Client: The target is a bacterial ABM domain-containing protein: MSKVILKGYIIASDFDLAAVKKELAIHILLTRQEEGCLVFEVSQDKKNMNRFNVYEEFTSQEAFNAHQQRLTNTEWGKISSQLKKYYKISDNN

The starting nanobody, numbered sequentially along its chain, is: QVQLQESGGGLVQAGGSLRLSCAASGNIDDFFVMGWYRQAPGKEREFVAAISSEGITAYADSVKGRFTISRDNAKNTVYLQMNSLKPEDTAVYYCASFLGIYWGQGTQVTVSS

Predicted starting complex, target first:
Amino acid sequence: MSKVILKGYIIASDFDLAAVKKELAIHILLTRQEEGCLVFEVSQDKKNMNRFNVYEEFTSQEAFNAHQQRLTNTEWGKISSQLKKYYKISDNN
Amino acid sequence: QVQLQESGGGLVQAGGSLRLSCAASGNIDDFFVMGWYRQAPGKEREFVAAISSEGITAYADSVKGRFTISRDNAKNTVYLQMNSLKPEDTAVYYCASFLGIYWGQGTQVTVSS
């Protein structure tokens, strides 16, 4: 099974910023406990405080899909559905 | 300005215990999740444990059952109770906030056999 890599960023408005910082931090904590999560890095951009840079690695497409399903019922899933997200997902052949 | 101050490191015999503390000051929005990482000489920094402001915890497999992370929200302080210490736990332990670039200066933990 090929490793799945997600890279990109999220944009939060000034209004959403506090909620995003809280729920994204919790989301990172929970995601790092998931089977098949190899890397889950999110950081607030130094030059644009409304931008959050994301880099994720999962052992397989199955692991990545399970992660996405878990999101649908979380507070992060609810908040992030309304955010602008710019992701590129690839396989490491 | 966010500041993280670790304390509680030291030298201890294998099987012993230490308690690390990390006092945080600054913008509360940067402290929803705090944790501990460690780095042994010549190795990459590795995750040890983390705790959210609501009490959700996570541990690296290598420390589960031996280390306990806790938090006093009123003091903005996070603790790492380290029991049953092993020589392989020897490292510099860093306190960090999630999402930020904020790290403490580190506190040395040395476990002798």
């Amino acid at each position: 099974m090929s490793k799945v890599i997600l890279k990109g960023y999220i944009i939060a408005s000034d209004f959403d910023l506090a909620a995003v910082k809280k729920e994204l931090a919790i989301h990172i904590l929970l995601t790092r406990q998931e089977e098949g999560c190899l890397v889950f890095e999110v950081s607030q951009d130094k030059k644009n405080m409304n931008r959050f840079n994301v880099y994720e690695e999962f052992t397989s497409q199955e692991a990545f899909n399970a992660h996405q399903q878990r999101l649908t019922n979380t507070e992060w899933g609810k908040i992030s559905s309304q955010l602008k997200k710019y992701y590129k997902i690839s396989d490491n052949n | 300005q966010v500041q993280l101050q670790e304390s509680g490191g030291g030298l201890v015999q294998a099987g012993g215990s230490l308690r690390l503390s990390c006092a945080a000051s600054g913008n509360i929005d940067d402290f929803f999740v705090m944790g501990w990482y460690r780095q042994a000489p010549g190795k990459e920094r590795e995750f040890v444990a983390a705790i959210s402001s609501e009490g959700i915890t996570a541990y690296a497999d290598s420390v589960k059952g031996r280390f306990t992370i806790s938090r006093d929200n009123a003091k903005n302080t996070v603790y790492l109770q380290m029991n049953s210490l092993k020589p392989e736990d020897t490292a510099v332990y860093y306190c960090a906030s999630f999402l930020g670039i904020y790290w403490g200066q580190g506190t040395q933990v040395t476990v002798s056999s």

Consultant: All structures and outcomes here are computed predictions, not laboratory measurements.

Client: Which direction does predicted binding move with Ala50Asp?

Consultant: Sharply downward. Ala50, in the binder's CDR2, only grazes the target's Leu29, and with aspartate the nanobody has no reliable placement. A charge beside that hydrophobic side chain is probably costly to bury.

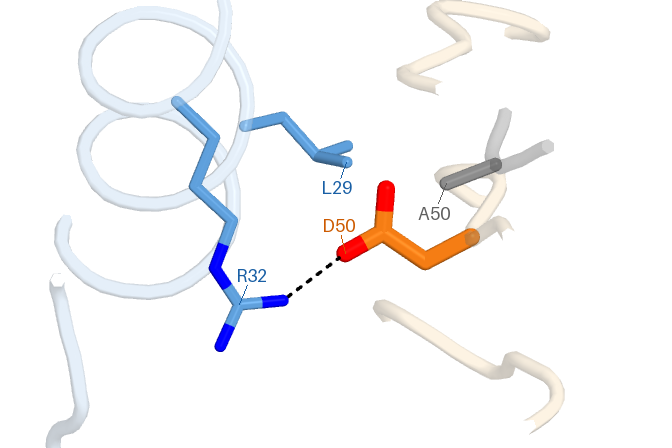
Ala50Asp near the target's Leu29 and Arg32, with the old side chain gray, the new one orange and target residues blue. These views use one predicted model apiece and draw its polar contacts as dashes; a bond that most other predictions lack is treated as absent in the text.

Client: Can the Phe32Leu variant out-bind the baseline, still the starting design?

Consultant: No, it is predicted to fall short. Phe32 in CDR1 rests against the target's Lys21 and Lys22, whereas the leucine variant's position is uncertain. An aromatic face may suit those long lysine chains better.

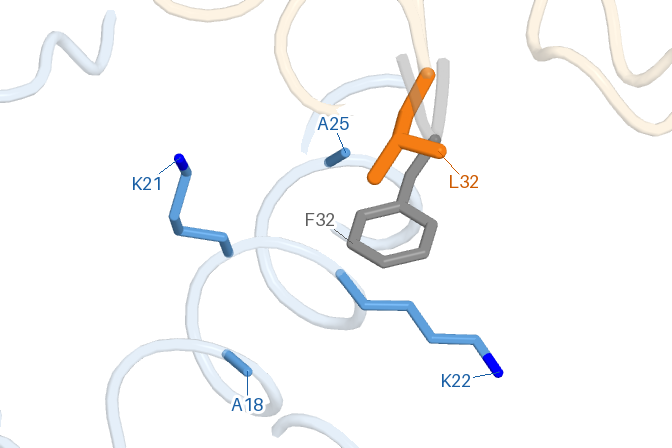
Phe32Leu with the target's Ala18, Lys21, Lys22 and Ala25.

Client: Consider Asp29Trp. Does it raise, lower or preserve binding?

Consultant: Lowers it, by prediction. Asp29 in CDR1 just brushes the target's Ala18 and Lys21, yet tryptophan leaves the docking unresolved. Losing a negative charge near the lysine may matter.

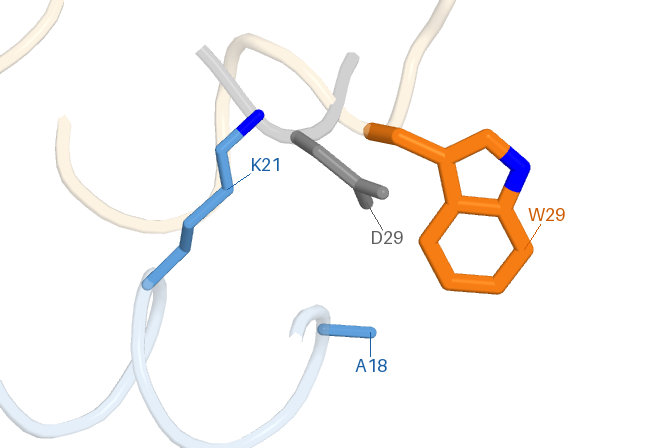
Asp29Trp beside the target's Ala18 and Lys21.

Client: Is Ala58Gly expected to be affinity-enhancing or affinity-reducing?

Consultant: Expected to be enhancing, so this variant becomes the baseline. Ala58 in CDR2 presses against the target's Leu29 and Gln33, while glycine hardly reaches them. Removing the methyl group may let the nanobody settle more comfortably against that helix.

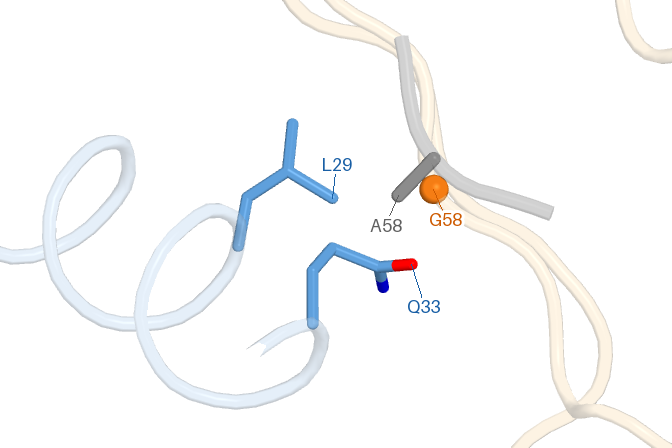
Ala58Gly facing the target's Leu29 and Gln33.

Client: Rate Phe32Tyr, Ser52Thr and Phe98Leu together as a modification.

Consultant: Harmful to predicted binding, most likely. In the baseline, Phe32 lies against the target's Lys22, Ser52 in CDR2 skims its Leu29, and Phe98 in CDR3 covers its Ile28 and Leu29. The variant yields no dependable arrangement, and no single replacement can be blamed.

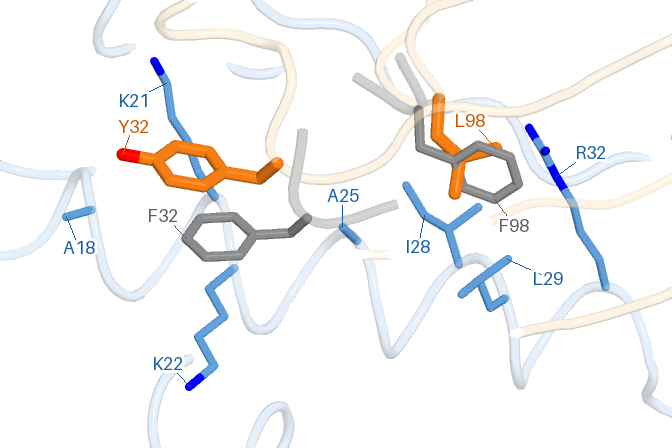
Phe98Leu and Phe32Tyr with target residues including Lys22, Ile28 and Leu29.

Client: Assume Ile56Leu is introduced. Is binding predicted to drop?

Consultant: Yes, it is predicted to drop. Ile56 in CDR2 leans on the target's Leu29, and with leucine the binding position becomes uncertain. The contacts don't explain why so mild a replacement hurts this baseline.

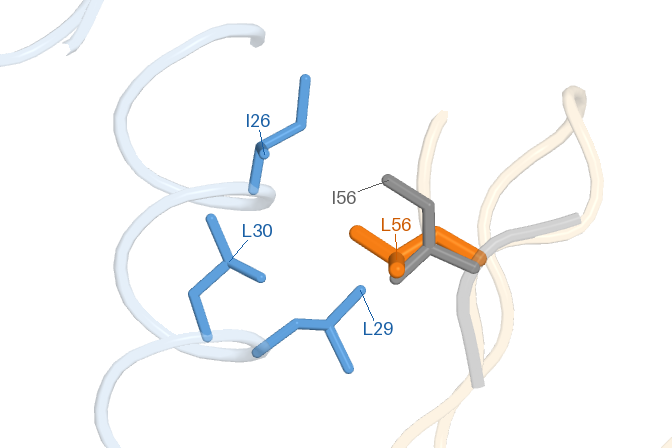
Ile56Leu near the target's Ile26, Leu29 and Leu30.

Client: Which way does binding move with Asp30Glu, Thr57Met and Phe98Glu?

Consultant: Nowhere; the prediction stays about flat, and the baseline stands. Glu30 in CDR1 keeps the salt bridge to the target's Lys21, and Met57, like the threonine, scarcely meets its Leu29. Glu98 gives up the packing on the target's Ile28 and Leu29, while the binder's Leu99 gains contact with the target's Phe52. Losses and gains may cancel.

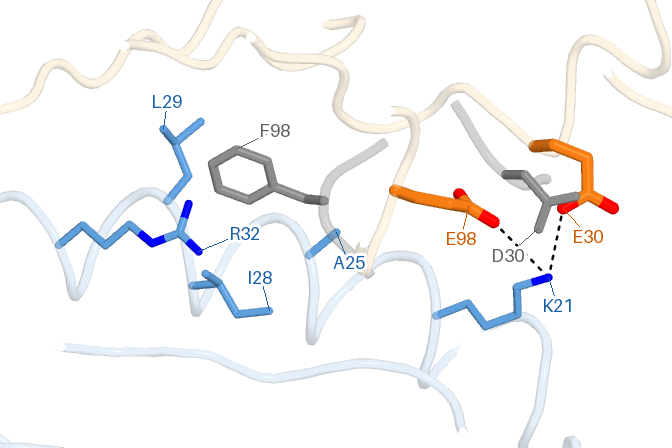
Phe98Glu and Asp30Glu with target residues including Lys21, Ile28 and Leu29.

Client: Can a variant with Phe32Tyr, Tyr59Thr and Phe98Ile out-bind the baseline?

Consultant: Yes, it is predicted to, and all three replacements carry forward. Tyr32 keeps the contact with the target's Lys22 and adds its Ile26. Ile98 holds the target's Ile28 and Leu29 and adds Ala25, while position 59 in CDR2 only brushes the target's Gln33 either way. Broader packing along the helix plausibly helps, but the credit can't be divided.

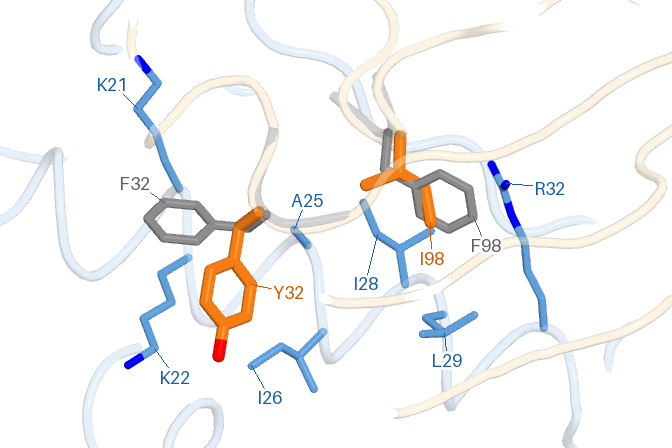
Phe98Ile and Phe32Tyr with target residues including Lys22, Ala25, Ile26, Ile28 and Leu29.

Client: Consider Ile98Thr. Does it raise, lower or preserve binding?

Consultant: Lowers it, in the prediction. Of the target's Ala25, Ile28 and Leu29, threonine retains only Ile28. Being smaller and more polar, it probably covers this hydrophobic patch less well, though the earlier tie with Glu98 suggests that other changes can offset such a loss.

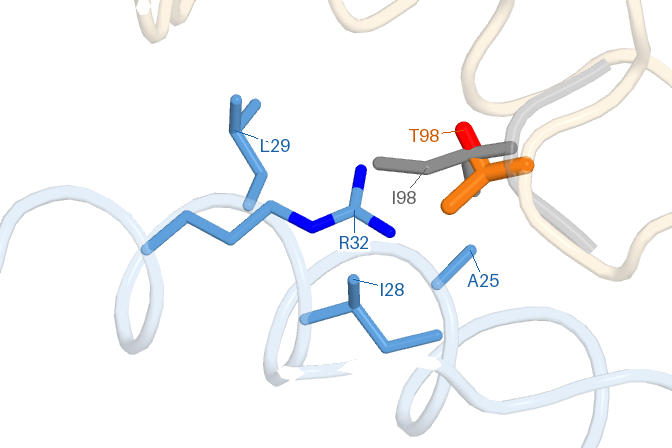
Ile98Thr with the target's Ala25, Ile28, Leu29 and Arg32.

Client: Is Leu99Met expected to enhance or reduce affinity?

Consultant: Expected to do neither, so leucine stays. Leu99 in CDR3 nestles against the target's Lys21 and Leu24 and makes a backbone-to-backbone hydrogen bond with its Gln44. Methionine loses that bond but also reaches the target's Ala25, Ile28, Val42 and Phe52, perhaps an even trade.

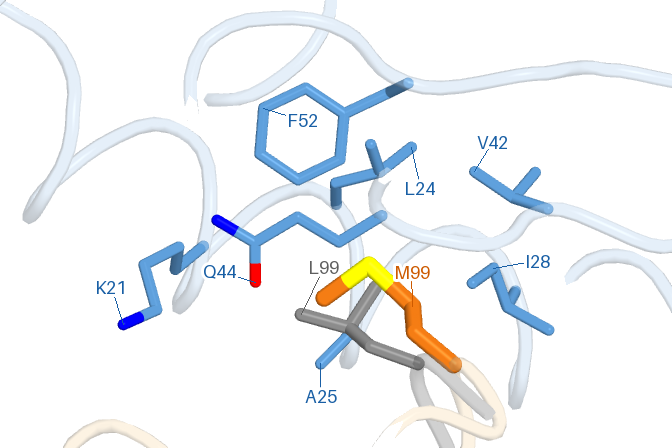
Leu99Met among target residues including Leu24, Val42, Gln44 and Phe52.

Client: Rate Leu99Val as a modification.

Consultant: Most likely harmful to predicted binding. Valine touches the target's Leu24, Ala25 and Phe52 but loses Lys21 and the Gln44 hydrogen bond, and the binder's Ile98 slips off the target's Leu29. A short side chain branched next to the backbone seems a poor fit for this pocket.

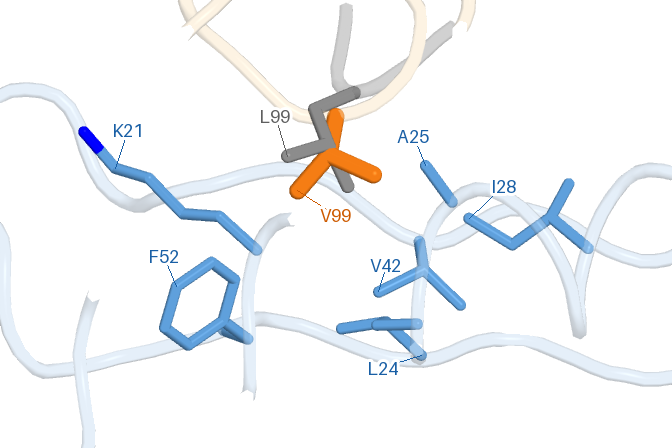
Leu99Val among target residues including Lys21, Leu24, Ala25 and Phe52.

Client: Assume Asp29Leu is introduced. Is binding predicted to drop?

Consultant: Yes, and the predicted drop is steep. The aspartate's light touch on the target's Ala18 and Lys21 gives way to no trustworthy docking at all. Both hydrophobic replacements here do badly, so aspartate may contribute through its charge or by shaping CDR1.

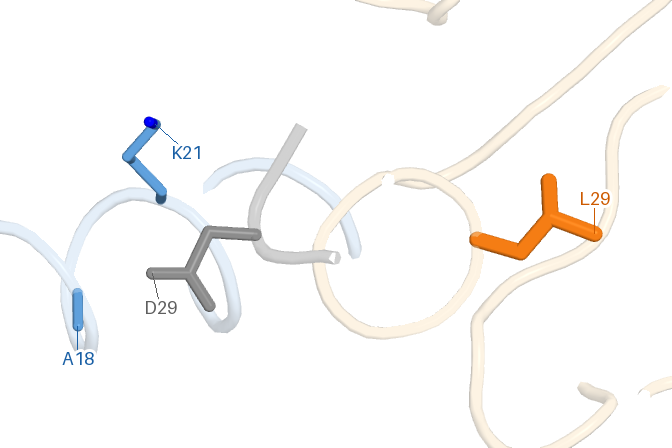
Asp29Leu, laid onto the earlier design's pose, near the target's Ala18 and Lys21.

Client: Which direction does binding move with Phe31Ile?

Consultant: Strongly upward in the prediction, making this the baseline. Neither side chain at this CDR1 position has lasting contact with the target. However, the binder's Asp30 and Tyr32 now pack against the target's Lys21, and framework Phe47 meets the target's Arg32. The effect looks indirect, perhaps through a better-seated loop.

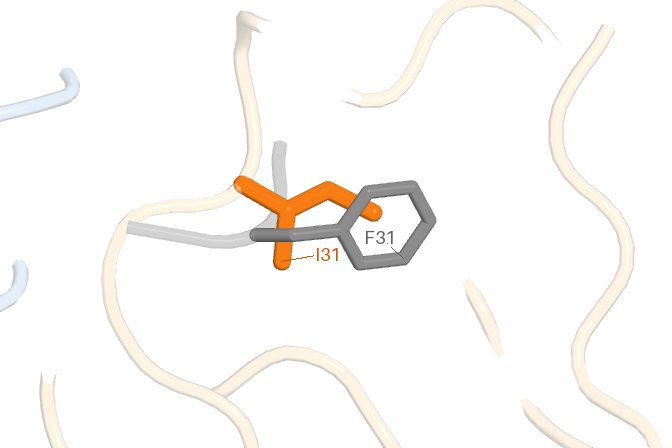
Phe31Ile, with no target residue close enough to be drawn.

Client: Can the variant with Ile56Leu, Gly58Asn and Ile101Val out-bind the baseline?

Consultant: No, its predicted binding falls short. Leu56 still meets the target's Leu29. Asn58 hydrogen-bonds to that residue's backbone and contacts the target's Arg32 and Gln33, and the binder's Thr57 gains a backbone hydrogen bond to Gln33. But in CDR3, where Ile101 spans the target's Gln44, Lys46 and Met49, valine keeps only Gln44.

The binder's Val33, Tyr37 and Ile98 also lose their respective contacts with the target's Ile26, Arg32 and Leu29. The new bonds may come at the cost of the wider fit.

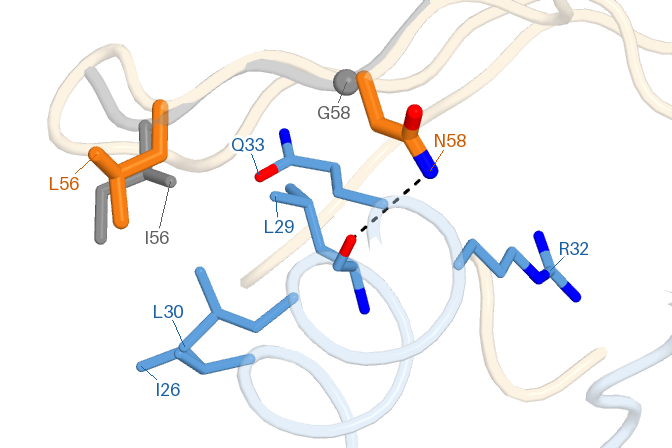
Gly58Asn and Ile56Leu with target residues including Leu29, Arg32 and Gln33.

Client: Consider Glu54Val, Gly58Tyr and Ile101Asp. Do they raise, lower or preserve binding?

Consultant: They lower predicted binding greatly. Val54 in CDR2 loses glutamate's faint contact with the target's Lys22. Tyr58 lies across the target's Leu29, Arg32 and Gln33 and hydrogen-bonds to the Arg32 backbone. Asp101 abandons isoleucine's packing and only skims the target's Lys21 and Gln44. Bulk at 58 and charge at 101 are both plausible causes, but neither is isolated.

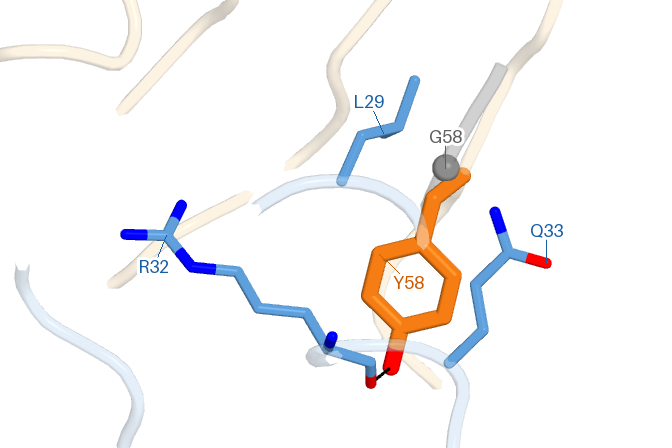
Gly58Tyr against the target's Leu29, Arg32 and Gln33.

Client: Is Asp30Ser expected to be affinity-enhancing or affinity-reducing?

Consultant: Expected to be reducing. Asp30 both packs against the target's Lys21 and forms a salt bridge with it, whereas neutral serine hardly reaches it. The binder's Leu99 also loses the target's Ala25. Since the earlier Glu30 variant keeps the bridge and ties, negative charge is probably what counts.

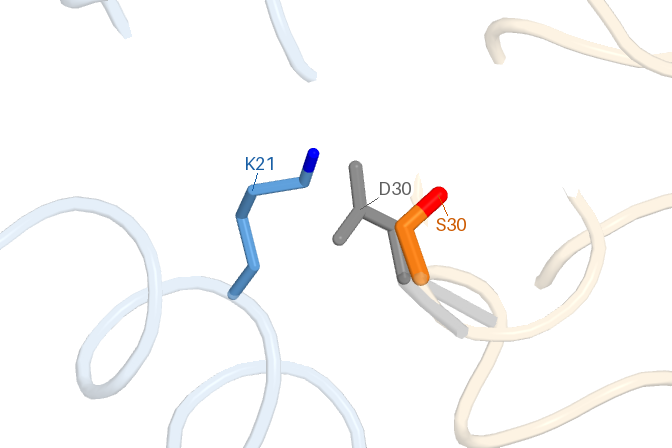
Asp30Ser beside the target's Lys21.

Client: Rate Ile56Leu alone on the present baseline.

Consultant: Neutral for predicted binding, most likely, so isoleucine stays. Leucine keeps the target's Leu29 and adds its Leu30, without evident benefit. The same replacement hurts an earlier baseline, so its effect seems to depend on the rest of the binder.

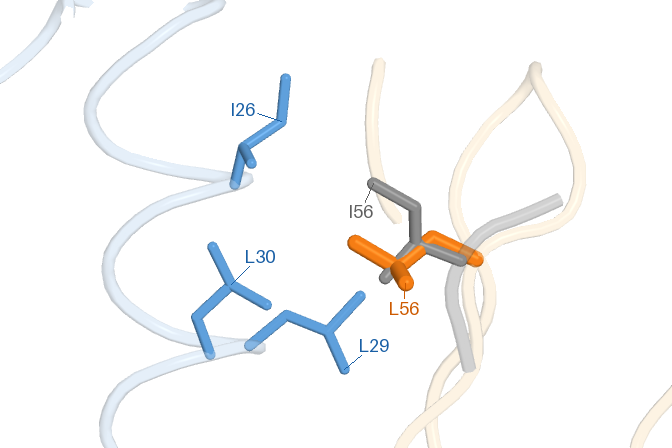
Ile56Leu with the target's Ile26, Leu29 and Leu30.

Client: Assume Leu99Thr is introduced. Is binding predicted to drop?

Consultant: Yes, a drop is predicted. Threonine preserves the backbone hydrogen bond to the target's Gln44 but loses the packing on its Lys21, Leu24 and Ala25. That bond apparently cannot make up for an underfilled hydrophobic pocket.

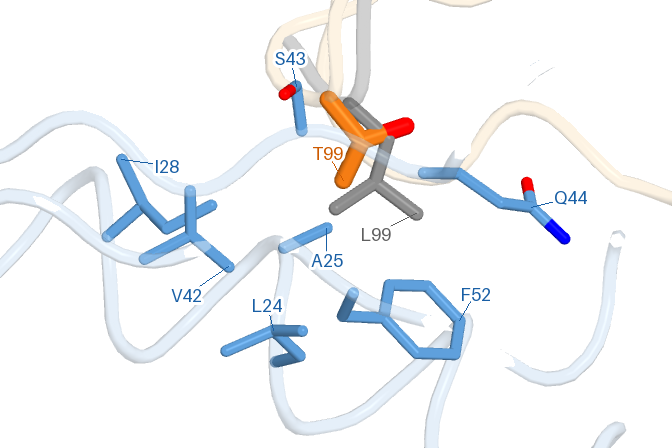
Leu99Thr among target residues including Leu24, Ala25 and Gln44.

Client: Which direction does predicted binding move with Leu99Tyr?

Consultant: Far downward. Tyrosine keeps leucine's packing partners, adds the target's Ile28, Val42 and Phe52, and hydrogen-bonds to the backbone of its Lys21 and Ala25. Yet the Gln44 bond disappears, and the binder's Val33, Ile98 and Ile101 lose the target's Ile26, Leu29 and Lys46, respectively. The ring is probably too large and displaces the surrounding interface.

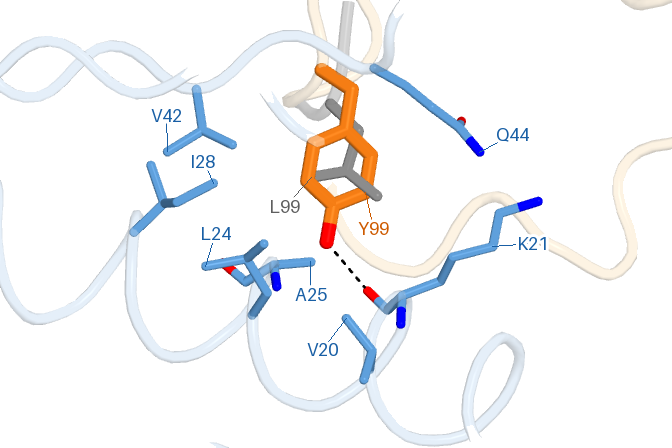
Leu99Tyr among target residues including Lys21, Leu24, Ala25, Ile28 and Gln44.

Client: Which design is best overall?

Consultant: The one carrying Phe31Ile, Phe32Tyr, Ala58Gly, Tyr59Thr and Phe98Ile. It is predicted to bind far better than the starting nanobody, with a confidently modelled interface: QVQLQESGGGLVQAGGSLRLSCAASGNIDDIYVMGWYRQAPGKEREFVAAISSEGITGTADSVKGRFTISRDNAKNTVYLQMNSLKPEDTAVYYCASILGIYWGQGTQVTVSS

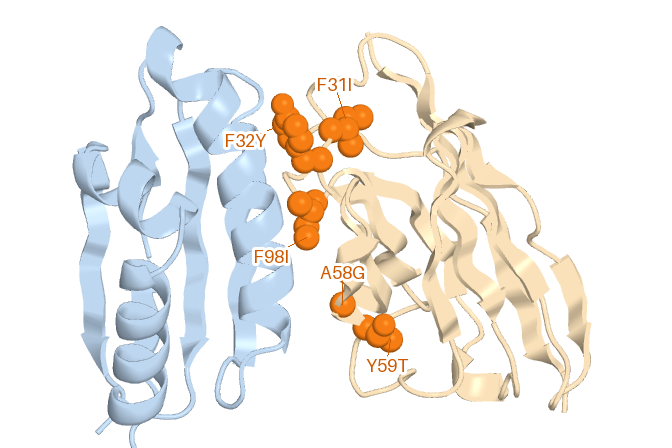
The final complex, with the target pale blue, the binder pale orange and side chains that differ from the start as orange spheres.

Client: What does this target want from a binder?

Consultant: The predictions favor hydrophobic side chains of moderate size along the target's helix from Lys21 to Leu29. The binder's Val33, Ile56 and Ile98 cover Ala25, Ile26, Ile28 and Leu29 between them. Binder position 99 suits leucine, which combines packing with a backbone bond to the target's Gln44, or methionine about equally. Beside it, Ile101 spans the target's Gln44, Lys46 and Met49.

Around the target's Lys21 and Lys22, they favor an acidic residue at binder position 30, an aromatic one at 32 and aspartate at 29. Framework Tyr37 and Phe47 engage the target's Arg32. Glycine is preferred at binder position 58, and isoleucine over phenylalanine at 31, although that residue makes no steady contact.

They disfavor aspartate at binder position 50, hydrophobic replacements at 29, serine at 30, threonine at 98, and short or bulky side chains at 99. Extra contacts at one position are no guarantee of better predicted binding, especially when they cost contacts elsewhere.